Biochemist: The target is a PEP-CTERM protein-sorting domain-containing protein from Betaproteobacteria.

Target sequence: MRKIFAATALCAGLSLGSTAYASNNLTVDLGPVGANQTFSQVIQKSQGYFSDTWTFSVVEDIFSAGSVSNLSIKLPSLNLLNISNLSAQLYDGLGNMLYNLDLDPGSSADIKVGSGLFQVGTGYHFAISGFADGAAGGQYVFAVTTLPVPEPETYAMMLAGLGLIGAVARRRMKREG

Starting binder: DEREDMMALYGQFNLLVALVKSPNADSKAVERYMEAFRRKLEELREKYPDKEELFDFAEENFEELVEEFRRQQ

Predicted complex (target, then binder):
């Protein structure tokens, strides 16, 4: 039941006579989420306003990073797929906003990013909205990764882990160059 | 706080790696995510000037990942 009723009620509460925007709102349940998981999915939208809900429960304390990206397609004479006014927020099971992805320093008109700590609980959701204004509507990709909550010493090890892949690539480039 | 910021950078880099490795990733979405990561890195540099070497190292590794992605296209 969790905030799905808001998105589901819009989809379910619209009559068959409301053909275009009634089918545009999506509710997806990711189910139980723990550490070290990655999810990515491309979502198609018919022309018009949409308000999608991605629900999940958290089964262990985690840290998560996520993004929503406008997958626009422009042809020489046609804006085929586009989302204007892309927006994303994260809520807990009580309806409190935990993070507004629109305000993250990494976010722009075409991509929303964010991250946060999650305690064990149910009823979490991302709210993703916008206006699909391309001739064929719009597309976005929703992507999330989850991590264990690190101890202070592991910050340095995690950031060193960022460097490991790049260091290997740099050594290969020098040998090949 | 610093813990949250470093976790955010690490998490977003892990997400980027997953997207770059995906055979079905849309290249425009990956490029946009790379720009979002670059903006986050610049913001953190300003907030934590005493960690310059760490962010320099992270940036070098990020740019090499970008080059690897573009080579695969």
């Amino acid at each position: 039941m969790r905030k799905i009723f808001a998105a589901t009620a819009l989809c379910a509460g619209l009559s068959l006579g409301s053909t275009a925007y009634a089918s545009n709102n999506l509710t997806v349940d990711l189910g139980p989420v723990g550490a070290n998981q990655t999810f990515s999915q491309v979502i198609q939208k018919s022309q018009g306003y949409f308000s999608d809900t991605w629900t999940f429960s958290v089964v262990e304390d985690i840290f998560s990073a996520g993004s929503v990206s406008n997958l626009s397609i422009k042809l020489p004479s046609l804006n085929l797929l586009n989302i204007s006014n892309l927006s994303a927020q994260l809520y807990d099971g009580l309806g409190n906003m935990l993070y507004n992805l629109d305000l993250d320093p990494g976010s722009s008109a075409d991509i929303k990013v964010g991250s946060g700590l999650f305690q064990v609980g149910t009823g979490y959701h991302f709210a993703i909205s916008g206006f699909a204004d391309g001739a064929a509507g719009g597309q976005y990709v929703f992507a999330v990764t989850t991590l264990p909550v690190p101890e202070p010493e592991t910050y340095a090890m995690m950031l060193a882990g960022l460097g490991l892949i790049g260091a290997v690539a740099r050594r290969r480039m020098k040998r090949e160059g | 706080d610093e813990r949250e910021d470093m976790m955010a950078l690490y998490g977003q880099f892990n997400l980027l790696v997953a997207l770059v490795k995906s055979p079905n990733a849309d290249s425009k979405a990956v490029e946009r995510y790379m720009e979002a990561f670059r903006r986050k890195l610049e913001e953190l540099r300003e907030k934590y000037p005493d960690k310059e070497e760490l962010f320099d190292f992270a940036e070098e590794n990020f740019e090499e990942l970008v080059e690897e992605f573009r080579r695969q296209q």

Structural biologist: Every structure and binding outcome here is a computed prediction, not a measurement.

Biochemist: How would you describe the impact of L15->I, in the binder's first helix?

Structural biologist: Negative, by the prediction. Isoleucine branches closer to the backbone than leucine, but neither version docks convincingly, so contacts cannot explain the drop.

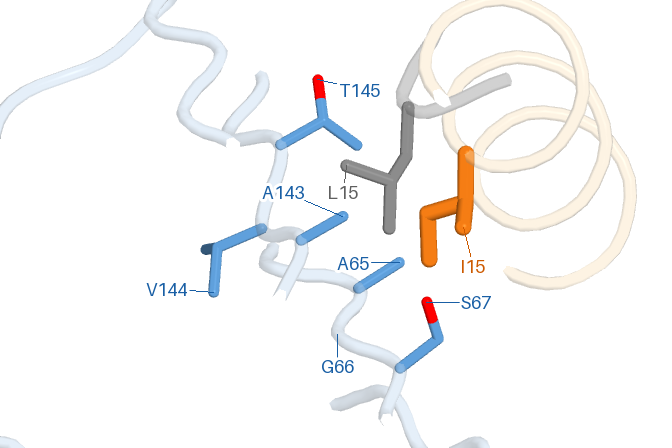
L15->I near target G66, A143 and T145, with the old side chain gray, the new one orange and target residues blue. Throughout, dashed lines are the polar contacts of just the one model drawn; the description keeps to bonds found in a majority of the models.

Biochemist: Can R32->K, in the second helix, be regarded as beneficial?

Structural biologist: No, it is predicted to be detrimental. The positive charge survives, but the binder's placement stays too uncertain to suggest a cause.

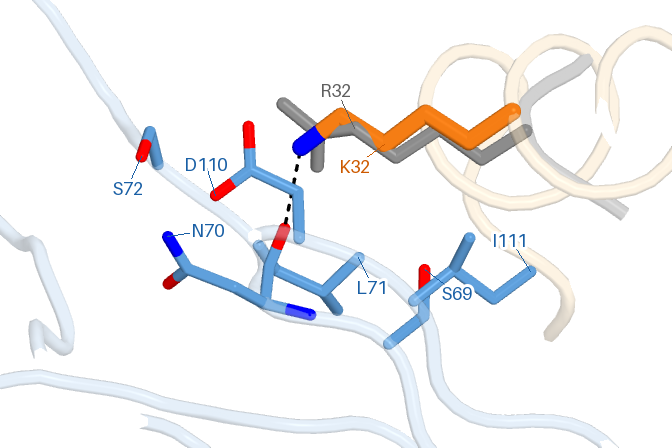
R32->K near target N70, D110 and I111.

Biochemist: Does L9->K + F57->R show enhanced affinity over the working design?

Structural biologist: No, predicted affinity is diminished. Hydrophobic residues in the first and third helices become charged, and without a reliable pose neither can be singled out.

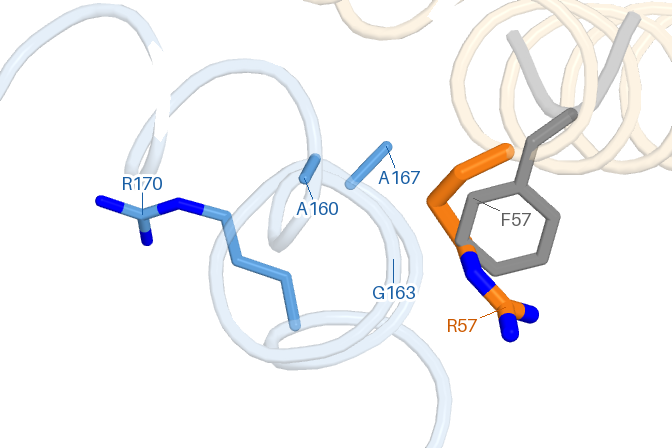
F57->R near target A160, G163 and R170.

Biochemist: Does G11->E weaken binding?

Structural biologist: In the model, yes. It adds bulk and charge to the first helix, but there is still no trustworthy interface to interpret. The starting sequence remains the working design.

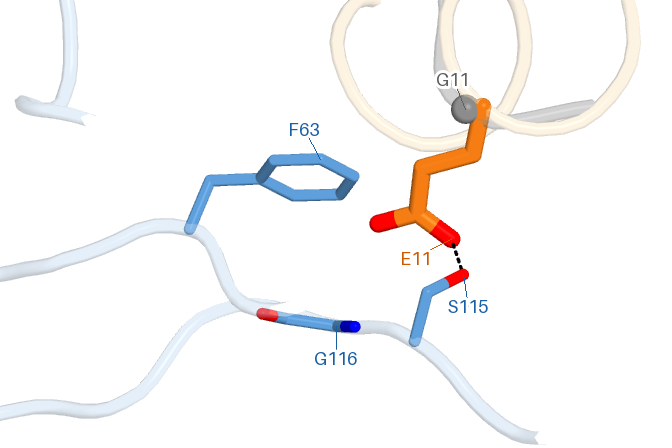
G11->E near target F63 and S115, with the old binder laid onto the new pose.

Biochemist: Say what K28->Q does to the interaction.

Structural biologist: It is predicted to tighten it, and a credible pose appears. From the second helix, Q28 rests against target L71 and hydrogen-bonds to both the side chain and backbone of S72. A neutral amide can donate and accept hydrogen bonds, which may suit this strand better than lysine does. The working design takes Q28.

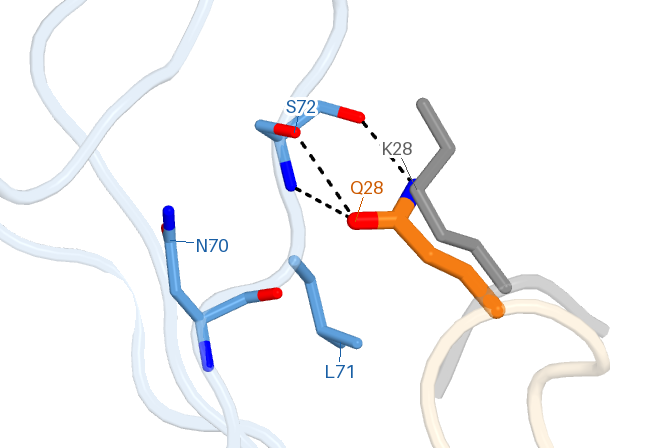
K28->Q beside target N70, L71 and S72.

Biochemist: What is the expected effect of L15->I + R71->W?

Structural biologist: It is expected to diminish binding. Binder L15 lies across target G66, A143, V144 and T145; isoleucine picks up A65 but loses A143 and V144. In the third helix, R71 touches target M173, whereas tryptophan finds no lasting partner. Binder N14 also leaves target L147. Either swap could be responsible, and neither is kept.

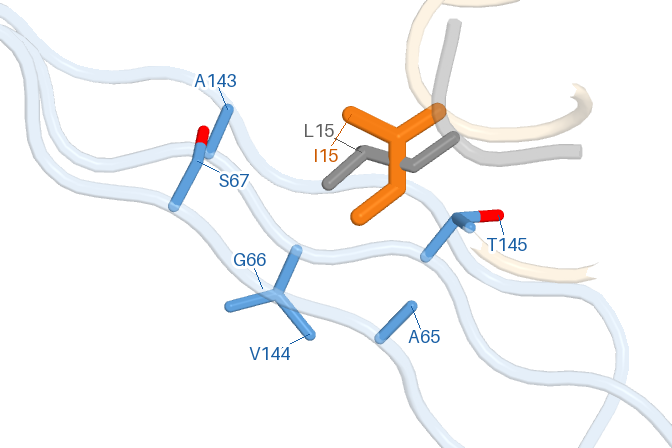
L15->I among target A65, G66, A143, V144 and T145.

Biochemist: How would you describe the impact of G11->D + L15->W?

Structural biologist: Strongly negative, as modelled, and the pose becomes unreliable. Binder G11 only grazes target F63, A65, T145 and L147, while L15 sits directly against the strands. A carboxylate on that largely nonpolar surface, or a bulky indole next to it, could plausibly keep the helix from seating.

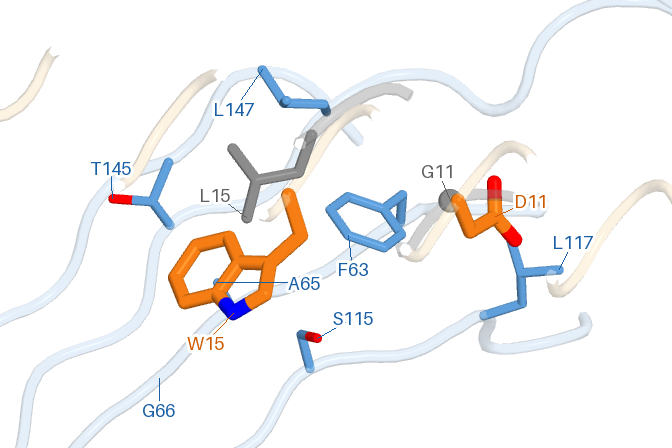
G11->D + L15->W near target F63, A65, G66, T145 and L147.

Biochemist: Can R3->M + E4->M be regarded as beneficial?

Structural biologist: Yes, it is predicted to be. At the start of the first helix, R3's hydrogen bond to the target's P150 backbone gives way to M3 leaning on P152. E4 has no steady partner, but M4 reaches target L117. Binder A18 gains target T38, while Q28 loses some contact with S72. Flexible hydrophobic side chains seem to suit these nonpolar neighbors, though the credit cannot be divided. Both are carried forward.

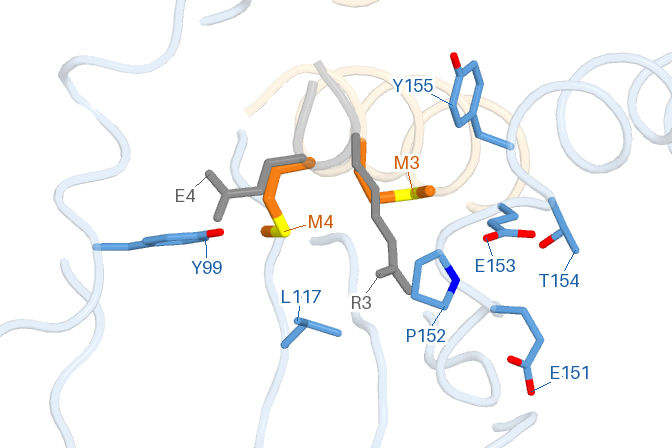
R3->M + E4->M near target L117, P152 and Y155.

Biochemist: Does R32->E show enhanced affinity over the working design?

Structural biologist: No, computed affinity is diminished. Binder R32 forms a salt bridge with target D110, hydrogen-bonds to S72 and the N70 backbone, and lies against I111. Glutamate retains only I111 and brings a negative charge close to D110. Repulsion replacing attraction is the likely reason, so R32 stays.

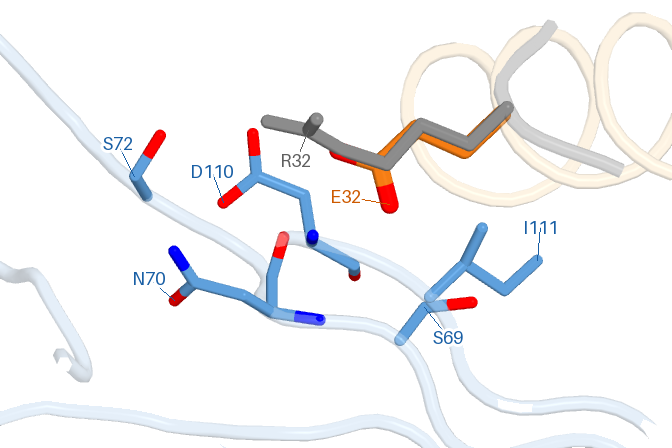
R32->E near target N70, S72, D110 and I111.

Biochemist: Does G11->A + A29->Y weaken binding?

Structural biologist: No, the model has it strengthening binding. A11 settles onto target F63 and A65, which glycine only brushes, and alanine also favors a helix. In the second helix, A29 scarcely reaches the target, whereas Y29 hydrogen-bonds to S67 and covers S69, I111, V141 and A143. Binder M4 moves to target F63, M4 and M7 both leave L117, and L15 leaves V144. Both swaps are kept, though this step cannot say which helps.

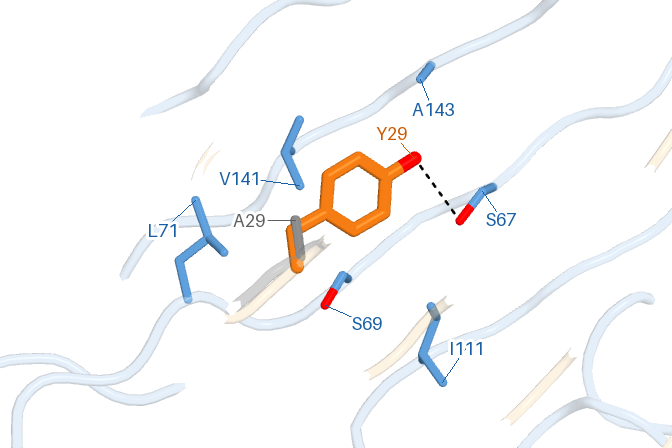
A29->Y among target S67, S69, I111, V141 and A143.

Biochemist: Say what Y10->I does to the interaction.

Structural biologist: It loosens it greatly, by the prediction. From the first helix, Y10 spans L147 on a target strand and M158 and L162 on the target's helix. Isoleucine holds only M158, and although binder M7 picks up L147, the ring's reach appears hard to replace.

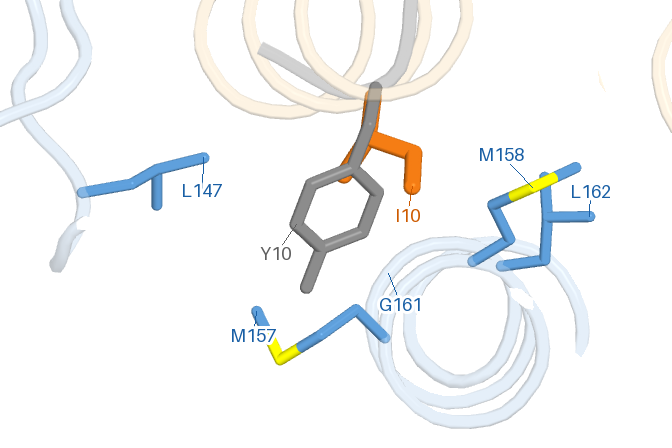
Y10->I near target L147, M158 and L162.

Biochemist: What is the expected effect of M7->V + R32->L?

Structural biologist: It is expected to diminish binding sharply, leaving no dependable pose. Binder M7 reaches target F63, P150 and M158, probably too far for valine. Leucine at 32 cannot reproduce the salt bridge to target D110 or the hydrogen bond to N70. Either loss could matter.

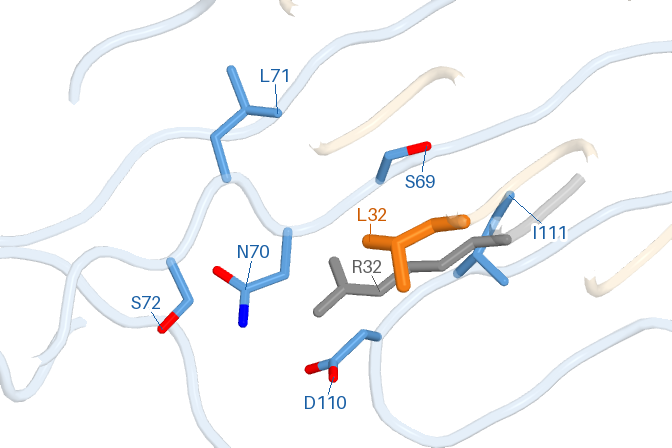
R32->L near target N70, D110 and I111.

Biochemist: How would you describe the impact of Q12->M?

Structural biologist: Positive, in the model. Q12, in the first helix, only skims target A65, D104, V113, G114 and S115. Methionine makes firm contact with V113, plausibly because a nonpolar tip suits valine better than an amide does. Elsewhere, binder Y10 gains target I165, K51 hydrogen-bonds to target Y155, and N61 meets target G163. M12 joins the working design.

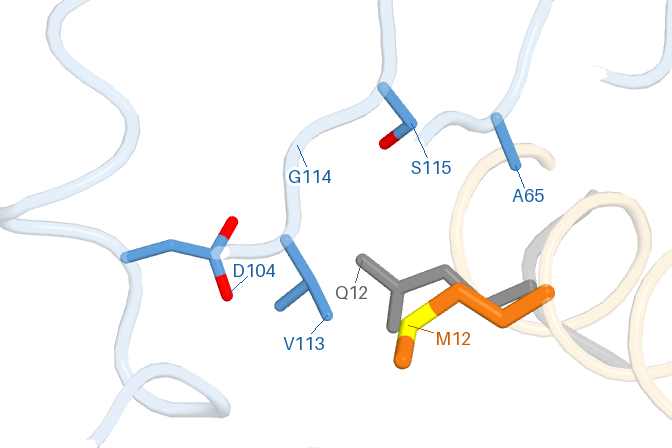
Q12->M near target A65, D104, V113 and S115.

Biochemist: Can F57->E be regarded as beneficial?

Structural biologist: No, it is predicted to be inconsequential. Binder F57 lies along L159, A160 and G163 of the target's helix. Glutamate keeps G163 and forms a salt bridge with R170, while binder F13 loses target L162 and G166, and L15 loses G66. The new charge pair may just offset the lost packing. F57 stays.

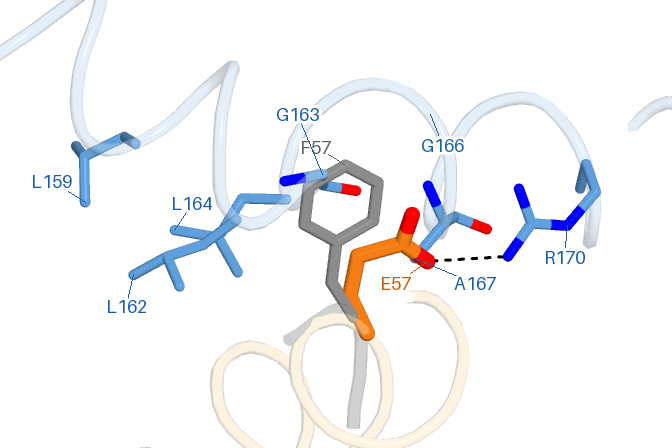
F57->E near target L159, G163 and R170.

Biochemist: With M12 in place, does Y10->I show enhanced affinity over the working design?

Structural biologist: No, predicted affinity is again greatly diminished. Isoleucine touches target M158 and L162 but gives up L147 and I165. Binder K51 loses its hydrogen bond to target Y155, though M4 regains L117. Being hydrophobic does not seem sufficient at position 10 without tyrosine's size and shape.

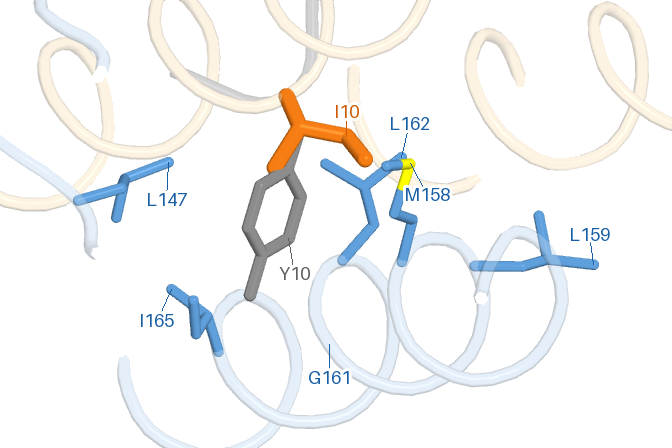
Y10->I near target L147, M158, L162 and I165.

Biochemist: Does A36->V + L54->T weaken binding?

Structural biologist: Yes, it is predicted to, and the pose shifts. In the second helix, valine touches the same target G106 and V113 as alanine. In the third, L54 lies against target Y155 and L159, whereas the smaller, polar threonine has no stable contact. Binder L15, Y29 and R32 gain contacts, but E2, Y10 and M12 lose some. Removing leucine is the more obvious suspect, although valine's extra bulk could also displace the binder.

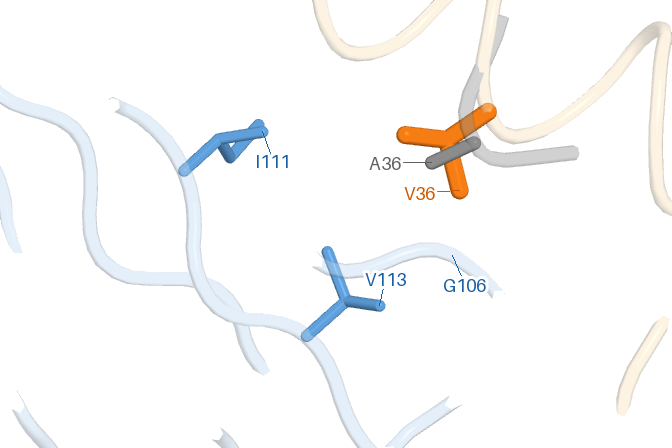
A36->V near target G106, I111 and V113.

Biochemist: Say what Y29->A + E43->R does to the interaction.

Structural biologist: Nothing notable; the modelled interaction holds. Alanine gives up the tyrosine's hydrogen bond to target S67 and most of its packing, while position 43, in the second helix, touches target P105 either way. Binder L15 gains target V144 and A36 gains I111, but M12 loses V113. So Y29 may matter less than its contacts suggest, unless R43 compensates. The working design is unchanged.

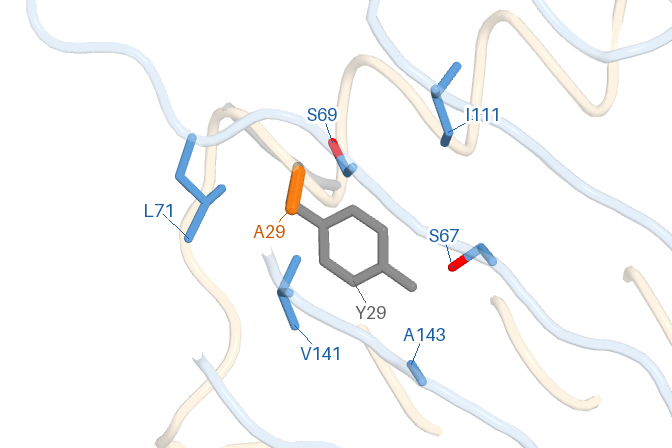
Y29->A near target S67, S69, I111 and V141.

Biochemist: Which design comes out best overall?

Structural biologist: The one carrying R3->M + E4->M + G11->A + Q12->M + K28->Q + A29->Y. It has a confident modelled interface and is predicted to bind far better than the start.

Final binder: DEMMDMMALYAMFNLLVALVKSPNADSQYVERYMEAFRRKLEELREKYPDKEELFDFAEENFEELVEEFRRQQ

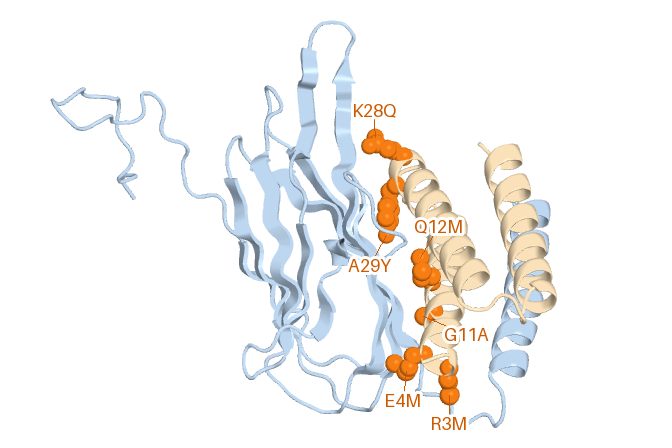
The whole final complex, with the target pale blue, the binder pale orange and side chains that differ from the start as orange spheres.

Biochemist: What does this target want from a binder?

Structural biologist: The predictions favor a largely hydrophobic first helix contacting both the target's strands and its helix. The clearest preference is for a large ring at binder position 10, with tyrosine bridging target L147, M158, L162 and I165. They also favor methionine at 12 against target V113 and leucine at 15 over G66, A143 and T145. Support for methionines at 3, 4 and 7, alanine at 11 and leucine at 54 comes from paired swaps, so it is less certain.

On the second helix, the predictions favor polar partners: glutamine at 28 for target S72 and arginine at 32 for D110. Position 29 looks more forgiving, as does 57 on the third helix, which accepts phenylalanine or glutamate.

They disfavor isoleucine at 10 and a negative charge facing target D110. More tentatively, they argue against acidic residues at 11, isoleucine or tryptophan at 15, and shorter side chains at 7 and 54.